# Reading an antibody interface on JetD

The starting design is an antibody Fv that sits across loops and helices of a Wadjet protein JetD C-terminal domain-containing protein from a Gammaproteobacteria bacterium. All structures and binding effects described here come from a structure prediction model, not from laboratory experiments.

Target: MIKLTYWGDIDADGFFILNEVRKYAPAITSFMMDRAVLELYQSPMVMENHTLALKELTLLTEQEYELYKSLNTGLFSGNRLEQEKIPLQYVQTQLRQWICETQ

Starting design: VH: EVQLVESGGGLVQPGRSLRLSCAASGFTLSSYAIHWVRQAPGKGLEWVSGIYAGGGYTDYADSVKGRFTISRDNAKNSLYLQMNSLRAEDTALYYCAKIDVGSSRKFELNYYWGQGTLVTVSS VL: DIQMTQSPSSLSASVGDRVTITCRASQSIGDYLNWFQHKPGKAPKLLIYGASNLASGVPSRFSGSGSGTDFTLTISSLQPEDFATYYCQQFPPNRPWTFGQGTKLEIK

Computed backbone of the complex, before any changes:
């Protein structure tokens, strides 16, 4: 069975896209869009102006939605972490874990 | 229940040092951004300093940069503000504050504040 | 740093009046603006977040509007418990936090 996962920038738009993708792929998971990544990689985070009016995004998990809210309320040193700023070695480790867990 | 309790305020002479504490209960301090905000007598609110979740990233108002240091002790679940080279204009009621976004899908933004601790800098 | 300028600095009004307080940012902050109510001897209370969203437990007579640089807090029908000082705040994630100088609302 093919398991789908989504990996986007960790910001308000990334979570909005995940919510929209789940309308077509309800079982898709998120990959490396979690609090652990943000706590490790705050240094390359940037601050971008966004509309604070948060959407309900009903197709996010509880943990995904809590992070989406936290990004837009100043929990971390920035509100956007680009995928490209995460070291490749970390990505490879997380990908191997994901493959093991889905088999 | 979230609680923040400030302590360590008092009367101190200009040029001296003082350390404020903010004891947190009901949440893990290192998982949130926590800030110091002050109000001088007859004046408005002024943000002083913040420490962000996780890795100890900090920020300071220009008026205190180089003199004040915010820090966190995870074992005691406490926040500190080390205030060096105090000046008369640092006289204020000092609050610690936490942002809470609630647990529900309905977006709720709340601030949790302590009751403040008074610092008086006077010769 | 972003400067927040409130107008007026003080205001006298009667119970039942419609009250408007404005806040201007020195550069665009989108809608990253909060309004606080502060009464003597109490911690500040969040009224409006993100320019226009009513905080939990806040009466519906409070409303906020604006985006970019110009923001307004409105109290549609003033009540006795509304006498306080009101602050706008440029809000995280925009750093640093900056507050307006305050608007003191007094009973006429």
């Amino acid at each position: 069975m093919i398991k789908l996962t989504y990996w986007g920038d960790i910001d308000a738009d990334g979570f909005f896209i995940l919510n929209e993708v789940r309308k077509y792929a309800p079982a898709i998971t998120s990959f490396m869009m979690d609090r652990a990544v943000l706590e490790l990689y705050q240094s390359p985070m940037v601050m971008e102006n966004h509309t604070l009016a948060l959407k309900e995004l009903t197709l996010l998990t509880e943990q995904e939605y809590e992070l989406y809210k936290s990004l837009n309320t100043g929990l971390f040193s920035g509100n956007r972490l680009e995928q490209e700023k995460i070291p490749l070695q970390y990505v490879q480790t997380q990908l191997r874990q994901w493959i093991c867990e889905t088999q | 229940e979230v609680q923040l309790v400030e302590s360590g305020g008092g009367l101190v002479q200009p040029g001296r040092s003082l350390r404020l504490s903010c004891a947190a209960s009901g949440f893990t301090l290192s998982s949130y951004a926590i800030h110091w905000v002050r109000q001088a007598p007859g004046k408005g609110l002024e943000w002083v300093s913040g420490i962000y979740a996780g890795g100890g990233y900090t920020d300071y108002a220009d008026s205190v940069k180089g003199r004040f240091t915010i820090s966190r002790d995870n074992a005691k679940n406490s926040l500190y503000l080390q205030m060096n080279s105090l000046r008369a204009e640092d006289t204020a009621l000092y609050y610690c504050a936490k942002i809470d976004v609630g647990s529900s899908r309905k977006f709720e933004l709340n601030y949790y504040w302590g009751q403040g601790t008074l610092v008086t800098v006077s010769s | 740093d972003i400067q927040m300028t409130q107008s007026p600095s003080s205001l006298s009004a009667s119970v039942g009046d419609r009250v408007t307080i404005t806040c201007r940012a020195s550069q665009s902050i989108g809608d990253y603006l909060n309004w606080f109510q502060h009464k003597p001897g109490k911690a500040p209370k969040l009224l409006i977040y993100g320019a226009s969203n009513l905080a939990s437990g806040v009466p519906s007579r409070f409303s906020g509007s604006g985006s970019g640089t110009d923001f307004t807090l409105t109290i549609s029908s003033l009540q006795p418990e509304d006498f306080a000082t009101y602050y706008c705040q440029q809000f995280p994630p925009n750093r640093p936090w900056t507050f307006g100088q305050g608007t003191k609302l007094e009973i006429k």

Numbering runs sequentially along each chain, and residues without a heavy-chain or light-chain label belong to the target. Heavy-chain CDR1 and CDR2 meet Arg35, Gln42 and the loop from Leu75 to Ser77, while heavy-chain CDR3 reaches Tyr65, Lys69 and Thr73. The light chain lies against Met47, Leu52 and their neighbours. Each variant is made from, and compared with, the running best, initially the starting design.

## Around the Thr73–Ser77 loop

What does heavy-chain Y32R/I99F do?

Prediction: The pair is neutral and is not kept. Heavy-chain Phe99 rests on Thr73 and Gly74, where isoleucine only grazed Thr73. Heavy-chain Arg32, however, gives up tyrosine's Leu75 contact and brings positive charge near Arg35, so the effects may cancel.

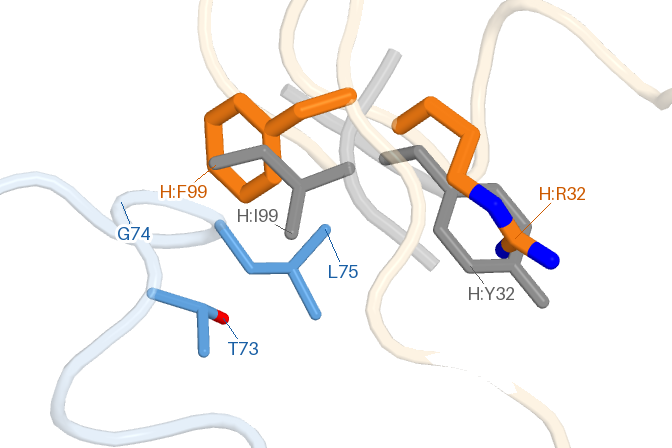
Heavy-chain I99F and Y32R near Thr73, Gly74 and Leu75, with old side chains gray, new ones orange and target residues blue. Here and below, any dashes link polar atoms that lie close in one sampled model; the text follows the consensus of the predictions, so the two can differ.

How does heavy-chain Y52N with light-chain P93E fare?

Prediction: A large loss is predicted, and the complex cannot be placed reliably. Heavy-chain Tyr52 lay against Phe76 and Ser77, and light-chain Pro93 against Met47 and Asn79. Polar replacements may cover these surfaces poorly.

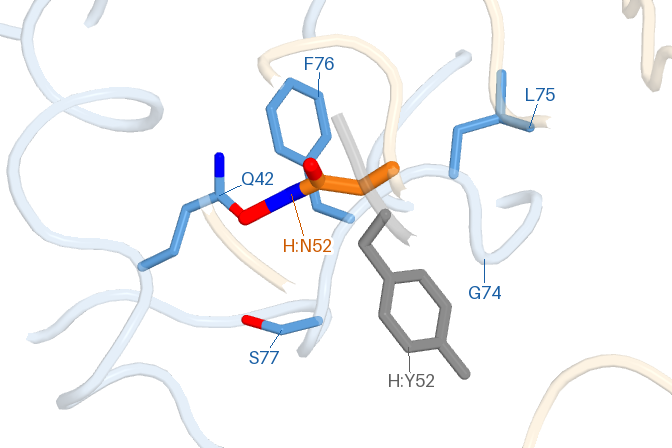
Heavy-chain Y52N beside Phe76 and Ser77.

And heavy-chain S103E with light-chain F91D?

Prediction: This is predicted to be deleterious. Heavy-chain Glu103 only brushes Glu66 and Lys69, much as serine brushed Lys69. Light-chain Asp91 loses the ring's contacts with Leu52 and Thr73, probably because a short, charged group suits that greasy patch poorly.

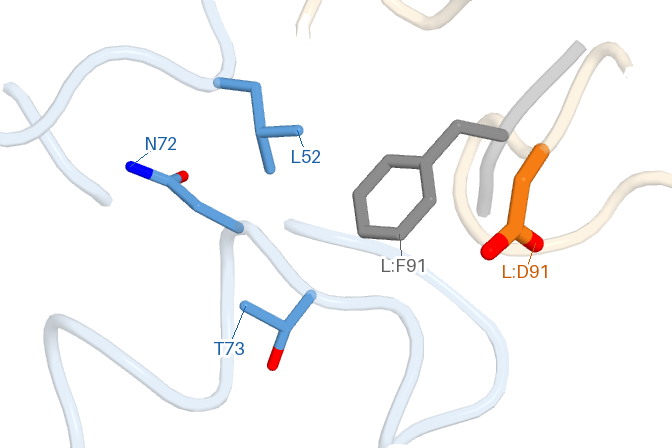
Light-chain F91D near Leu52, Asn72 and Thr73.

## The Arg35 helix and the His50 loop

What follows from heavy-chain G54Y with light-chain Y32R?

Prediction: A predicted gain makes this the running best. Where glycine hardly reached Gln42, heavy-chain Tyr54 hydrogen-bonds to Arg35 and lies against Arg35, Glu39 and Phe76. Light-chain Arg32 keeps tyrosine's Leu52 contact and trades those with His50 and Thr51 for hydrogen bonds to the His50 and Asn72 backbones. Either mutation could be responsible.

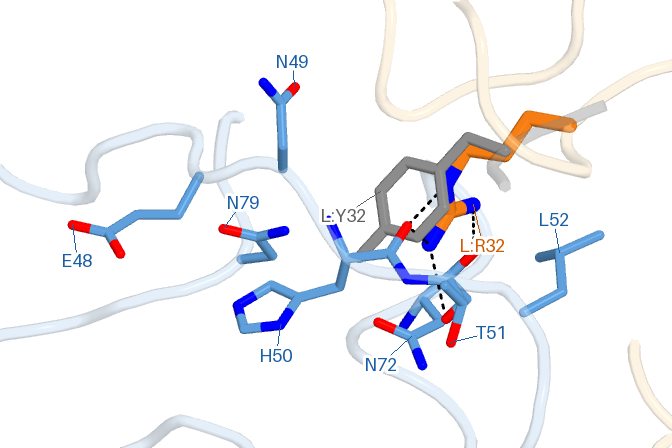
Light-chain Y32R among His50, Leu52 and Asn72.

What about heavy-chain Y52F/R105E with light-chain R32Q?

Prediction: The variant is predicted to be strongly deleterious, with no dependable binding mode. It removes the heavy-chain Tyr52 hydroxyl and two arginines that bonded to target backbone, including heavy-chain Arg105 at Glu56, Leu57 and Leu60. Their shares cannot be separated.

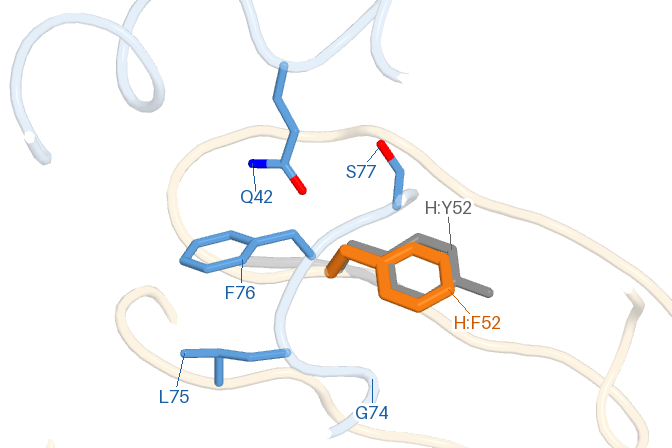
Heavy-chain Y52F next to Phe76 and Ser77.

## Heavy-chain CDR3 and CDR2

How does heavy-chain I99V/R105P compare?

Prediction: It gives a predicted loss. Heavy-chain Val99 skims Thr73, as isoleucine did. Heavy-chain Pro105 makes a backbone hydrogen bond to Tyr65 but cannot replace arginine's bonds to the Glu56, Leu57 and Leu60 backbones, which seems the likelier cost.

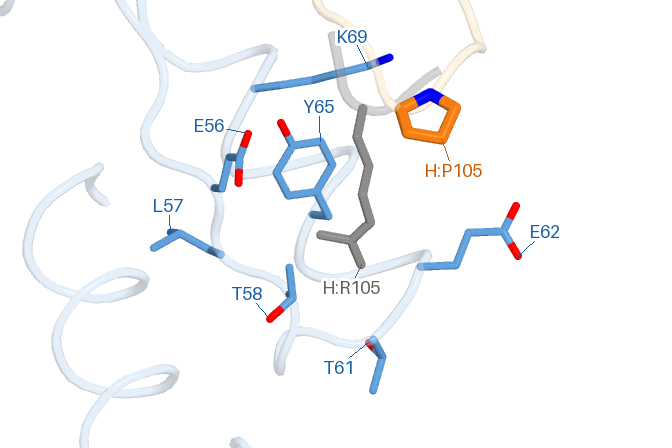
Heavy-chain R105P near Glu56, Leu57 and Tyr65.

What happens with heavy-chain Y52Q and light-chain G50L?

Prediction: The predicted loss is large. Heavy-chain Gln52 touches Phe76 but no longer Ser77. Light-chain Leu50 finds no stable partner, and light-chain Arg32 and Phe91 both leave Leu52, perhaps displaced by the bulk replacing glycine.

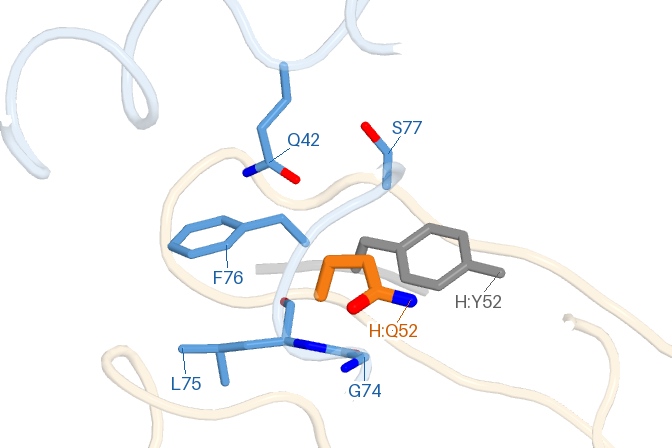
Heavy-chain Y52Q facing Phe76 and Ser77.

And heavy-chain Y54Q with light-chain R32L?

Prediction: The pair is predicted to be deleterious. Heavy-chain Gln54 keeps Glu39 but loses Arg35 and Phe76. Light-chain Leu32 touches His50, but its hydrocarbon side chain cannot make arginine's hydrogen bonds.

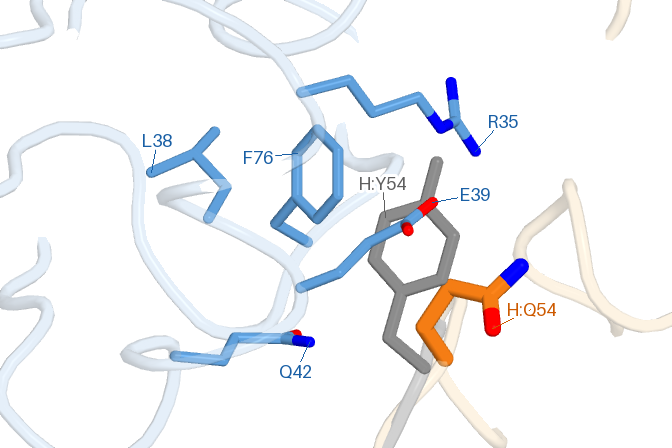
Heavy-chain Y54Q near Arg35, Glu39 and Phe76.

## The interface rim and the Leu52 patch

What is the effect of heavy-chain G55D with light-chain P93L?

Prediction: A loss is predicted, despite new contacts. Heavy-chain Asp55 hydrogen-bonds to Gln42, which glycine only grazed, and to the Ser43 backbone. Light-chain Leu93 extends proline's Met47 contact to Glu48 and Asn49. Meanwhile light-chain Arg32 and Phe91 come off Leu52, which may outweigh these additions.

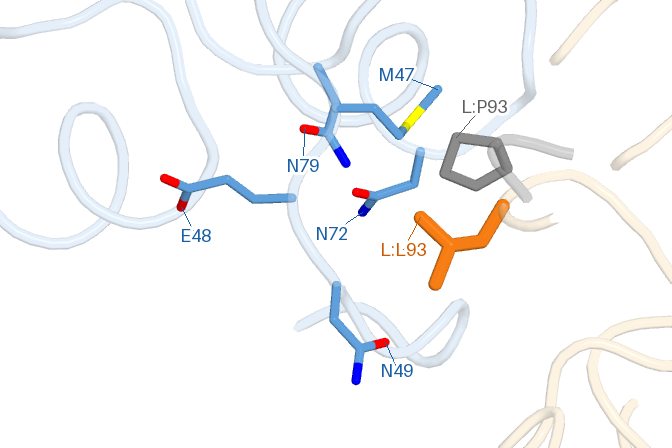
Light-chain P93L beside Met47, Glu48 and Asn49.

How does heavy-chain Y52S with light-chain F91T do?

Prediction: This is a large predicted loss, and the pose becomes uncertain. Small hydroxyl-bearing side chains probably cannot fill the space the rings occupied against Phe76 and Ser77, and against Leu52 and Thr73.

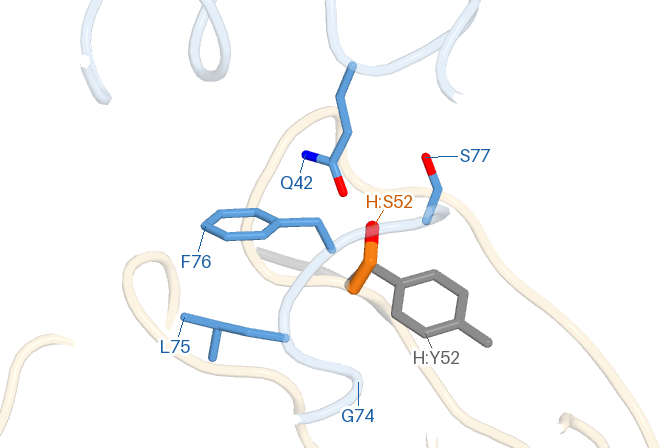
Heavy-chain Y52S overlaid on the earlier design's pose, near Phe76 and Ser77.

What of heavy-chain Y32V/Y54N with light-chain D31I?

Prediction: These are predicted to be highly deleterious, leaving no trustworthy arrangement. They remove the tyrosine on Leu75, the tyrosine spanning Arg35 to Phe76, and the aspartate bonded to the Leu52 backbone. Any of these could matter.

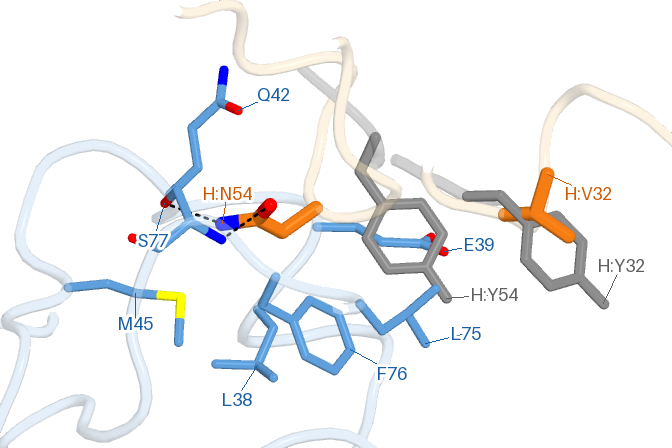
Heavy-chain Y54N and Y32V near Glu39, Leu75 and Phe76.

## Charged and polar contacts of the CDR3 loops

What results from heavy-chain R105E with light-chain D31I/R95N?

Prediction: A large loss is expected, with the docking unresolved. All three original residues bonded to target backbone, light-chain Arg95 doing so at Ser77. Heavy-chain Glu105 cannot donate arginine's hydrogen bonds and may be repelled by Glu56 and Glu62.

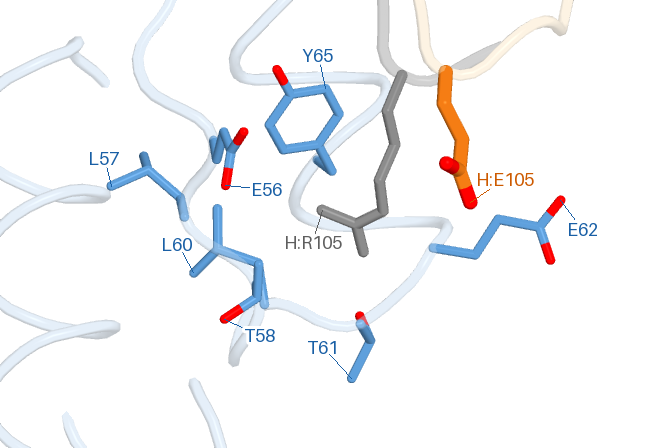
Heavy-chain R105E superimposed on the earlier design's pose, near Glu56, Leu57 and Leu60.

How does heavy-chain V101E/G102Y fare?

Prediction: It is predicted to be neutral, so the running best stands. Heavy-chain Glu101 exchanges valine's Lys69 contact for hydrogen bonds to Ser70 and Thr73. Heavy-chain Tyr102 keeps glycine's backbone bond to Lys69, and its ring adds no contact.

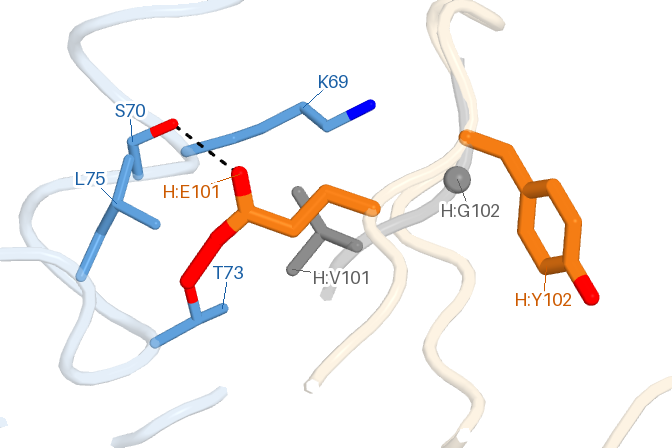
Heavy-chain V101E and G102Y near Lys69, Ser70 and Thr73.

## From Gln42 to Thr73

What does heavy-chain Y57L/I99T with light-chain N94P do?

Prediction: The set is predicted to be beneficial and becomes the running best. Heavy-chain Leu57 stays against Gln42 and Ser43 but loses tyrosine's Ser77 contact and Ser43 backbone bond. Heavy-chain Thr99 still only grazes Thr73, and light-chain Pro94 drops a faint Asn49 contact. Light-chain Arg32 gains a hydrogen bond to Asn49, but the contacts do not clearly explain the result.

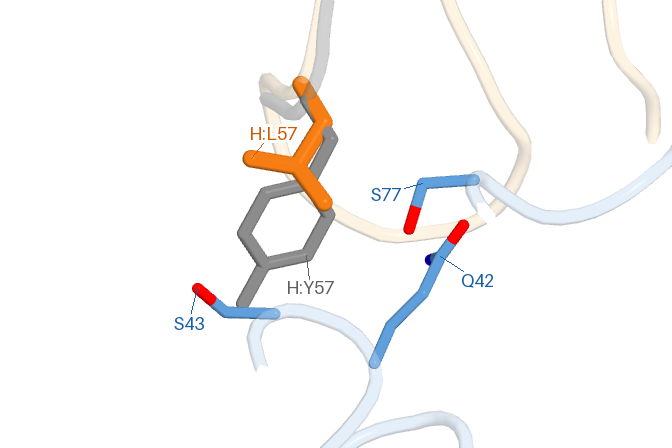
Heavy-chain Y57L beside Gln42, Ser43 and Ser77.

And heavy-chain Y54I/G102Y with light-chain F91Y?

Prediction: A large loss is predicted. Heavy-chain Ile54 still touches Glu39 and Phe76 but cannot hydrogen-bond to Arg35 as tyrosine did. Heavy-chain Tyr102 loses the Lys69 bond, and light-chain Tyr91 bonds to the Thr73 backbone but leaves Leu52. Since heavy-chain G102Y appeared in a neutral pair, the other mutations are the stronger suspects.

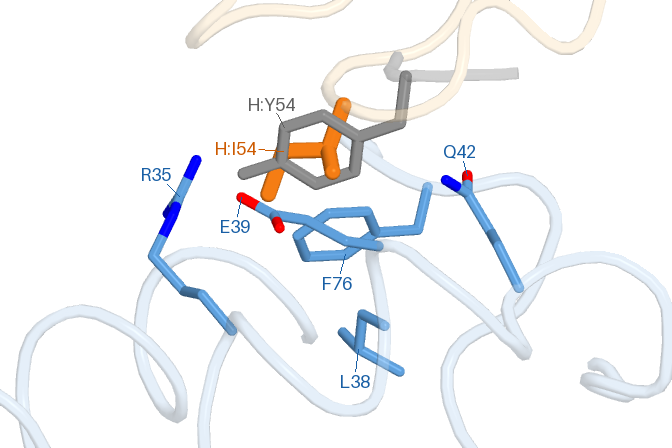
Heavy-chain Y54I near Arg35, Glu39 and Phe76.

What comes of heavy-chain V101I with light-chain P92N?

Prediction: This is a predicted gain and the new running best. Heavy-chain Ile101 adds Ser70 and Leu75 to valine's Lys69 and Thr73 contacts and makes a backbone bond to Lys69, so its extra carbon plausibly improves the fit. Light-chain Asn92 loses proline's backbone bond to His50 and only brushes Met47. Elsewhere, heavy-chain Ser30 and Ser31 gain hydrogen bonds to Arg35. Neither mutation is tested alone.

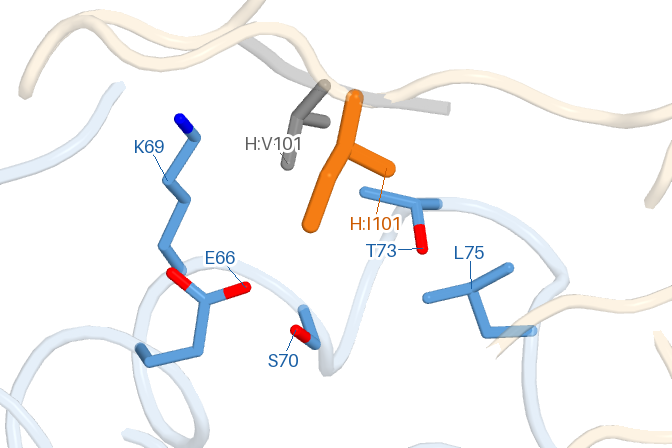
Heavy-chain V101I among Lys69, Ser70, Thr73 and Leu75.

## Beside Gly74 and Leu75

How does heavy-chain Y52F/L109G with light-chain R32G compare?

Prediction: It is predicted to be severely deleterious, and no reliable complex emerges. Besides the lost tyrosine hydroxyl, the glycines remove the leucine on Thr73 and the arginine linking Met47, His50, Leu52 and Asn72. They may also loosen their loops.

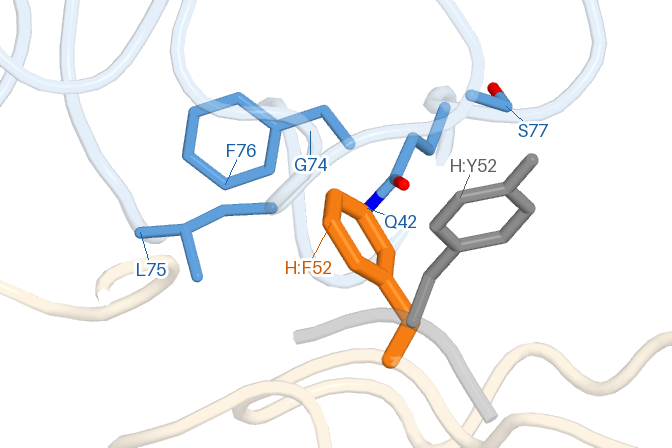
Heavy-chain Y52F placed on the earlier design's pose, near Phe76 and Ser77.

What about heavy-chain S30Y/T99W with light-chain P94Q?

Prediction: The outcome is a large predicted loss. Heavy-chain Tyr30 hydrogen-bonds to Glu39 instead of Arg35, and light-chain Gln94 newly reaches Met47. Heavy-chain Trp99 meets Thr73 and Gly74 instead of Leu75, while heavy-chain Ile101 loses Leu75 and heavy-chain Leu109 loses Thr73. Tryptophan may crowd a site that accepted phenylalanine in a neutral pair.

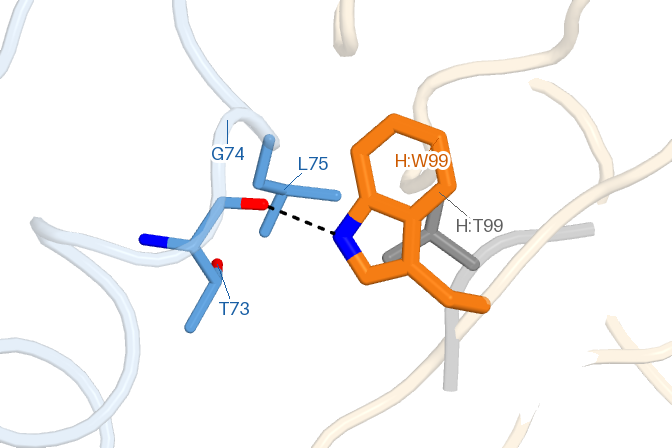
Heavy-chain T99W beside Thr73, Gly74 and Leu75.

## What this target wants

The overall best carries heavy-chain G54Y/Y57L/I99T/V101I and light-chain Y32R/P92N/N94P. It shows a large predicted gain over the start and a confidently modelled interface.

Final design: VH: EVQLVESGGGLVQPGRSLRLSCAASGFTLSSYAIHWVRQAPGKGLEWVSGIYAYGGLTDYADSVKGRFTISRDNAKNSLYLQMNSLRAEDTALYYCAKTDIGSSRKFELNYYWGQGTLVTVSS VL: DIQMTQSPSSLSASVGDRVTITCRASQSIGDRLNWFQHKPGKAPKLLIYGASNLASGVPSRFSGSGSGTDFTLTISSLQPEDFATYYCQQFNPPRPWTFGQGTKLEIK

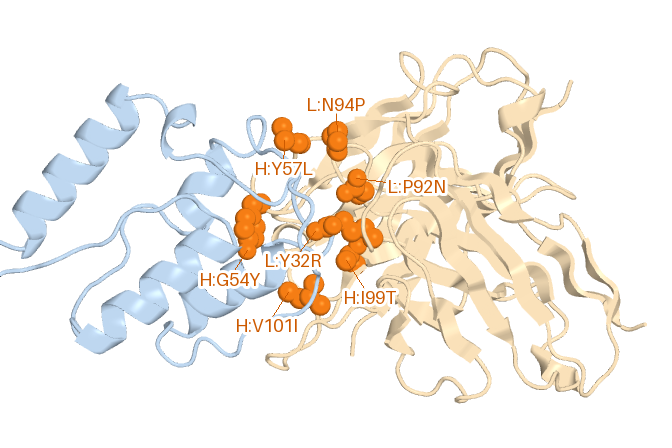
The whole final complex, target pale blue and binder pale orange, with side chains that differ from the start as orange spheres.

Because mutations always come in groups, preferences at single positions are inferences. The predictions favor covering the Thr73–Ser77 loop with aromatic and aliphatic side chains: heavy-chain Tyr52 on Phe76 and Ser77, heavy-chain Tyr54 between Phe76 and the Arg35 helix, and heavy-chain Ile101 and light-chain Phe91 on Thr73. Every variant replacing heavy-chain Tyr52 is a large predicted loss, even with phenylalanine.

Around that core, they favor long hydrogen-bond donors for exposed target backbone, namely light-chain Arg32 at His50 and heavy-chain Arg105 at Glu56, and small polar heavy-chain Ser30 and Ser31 at Arg35. They disfavor shrinking the central rings, putting acids at heavy-chain 105 or light-chain 91, placing tryptophan at heavy-chain 99, and adding rim contacts at the expense of those on Leu52 or Leu75.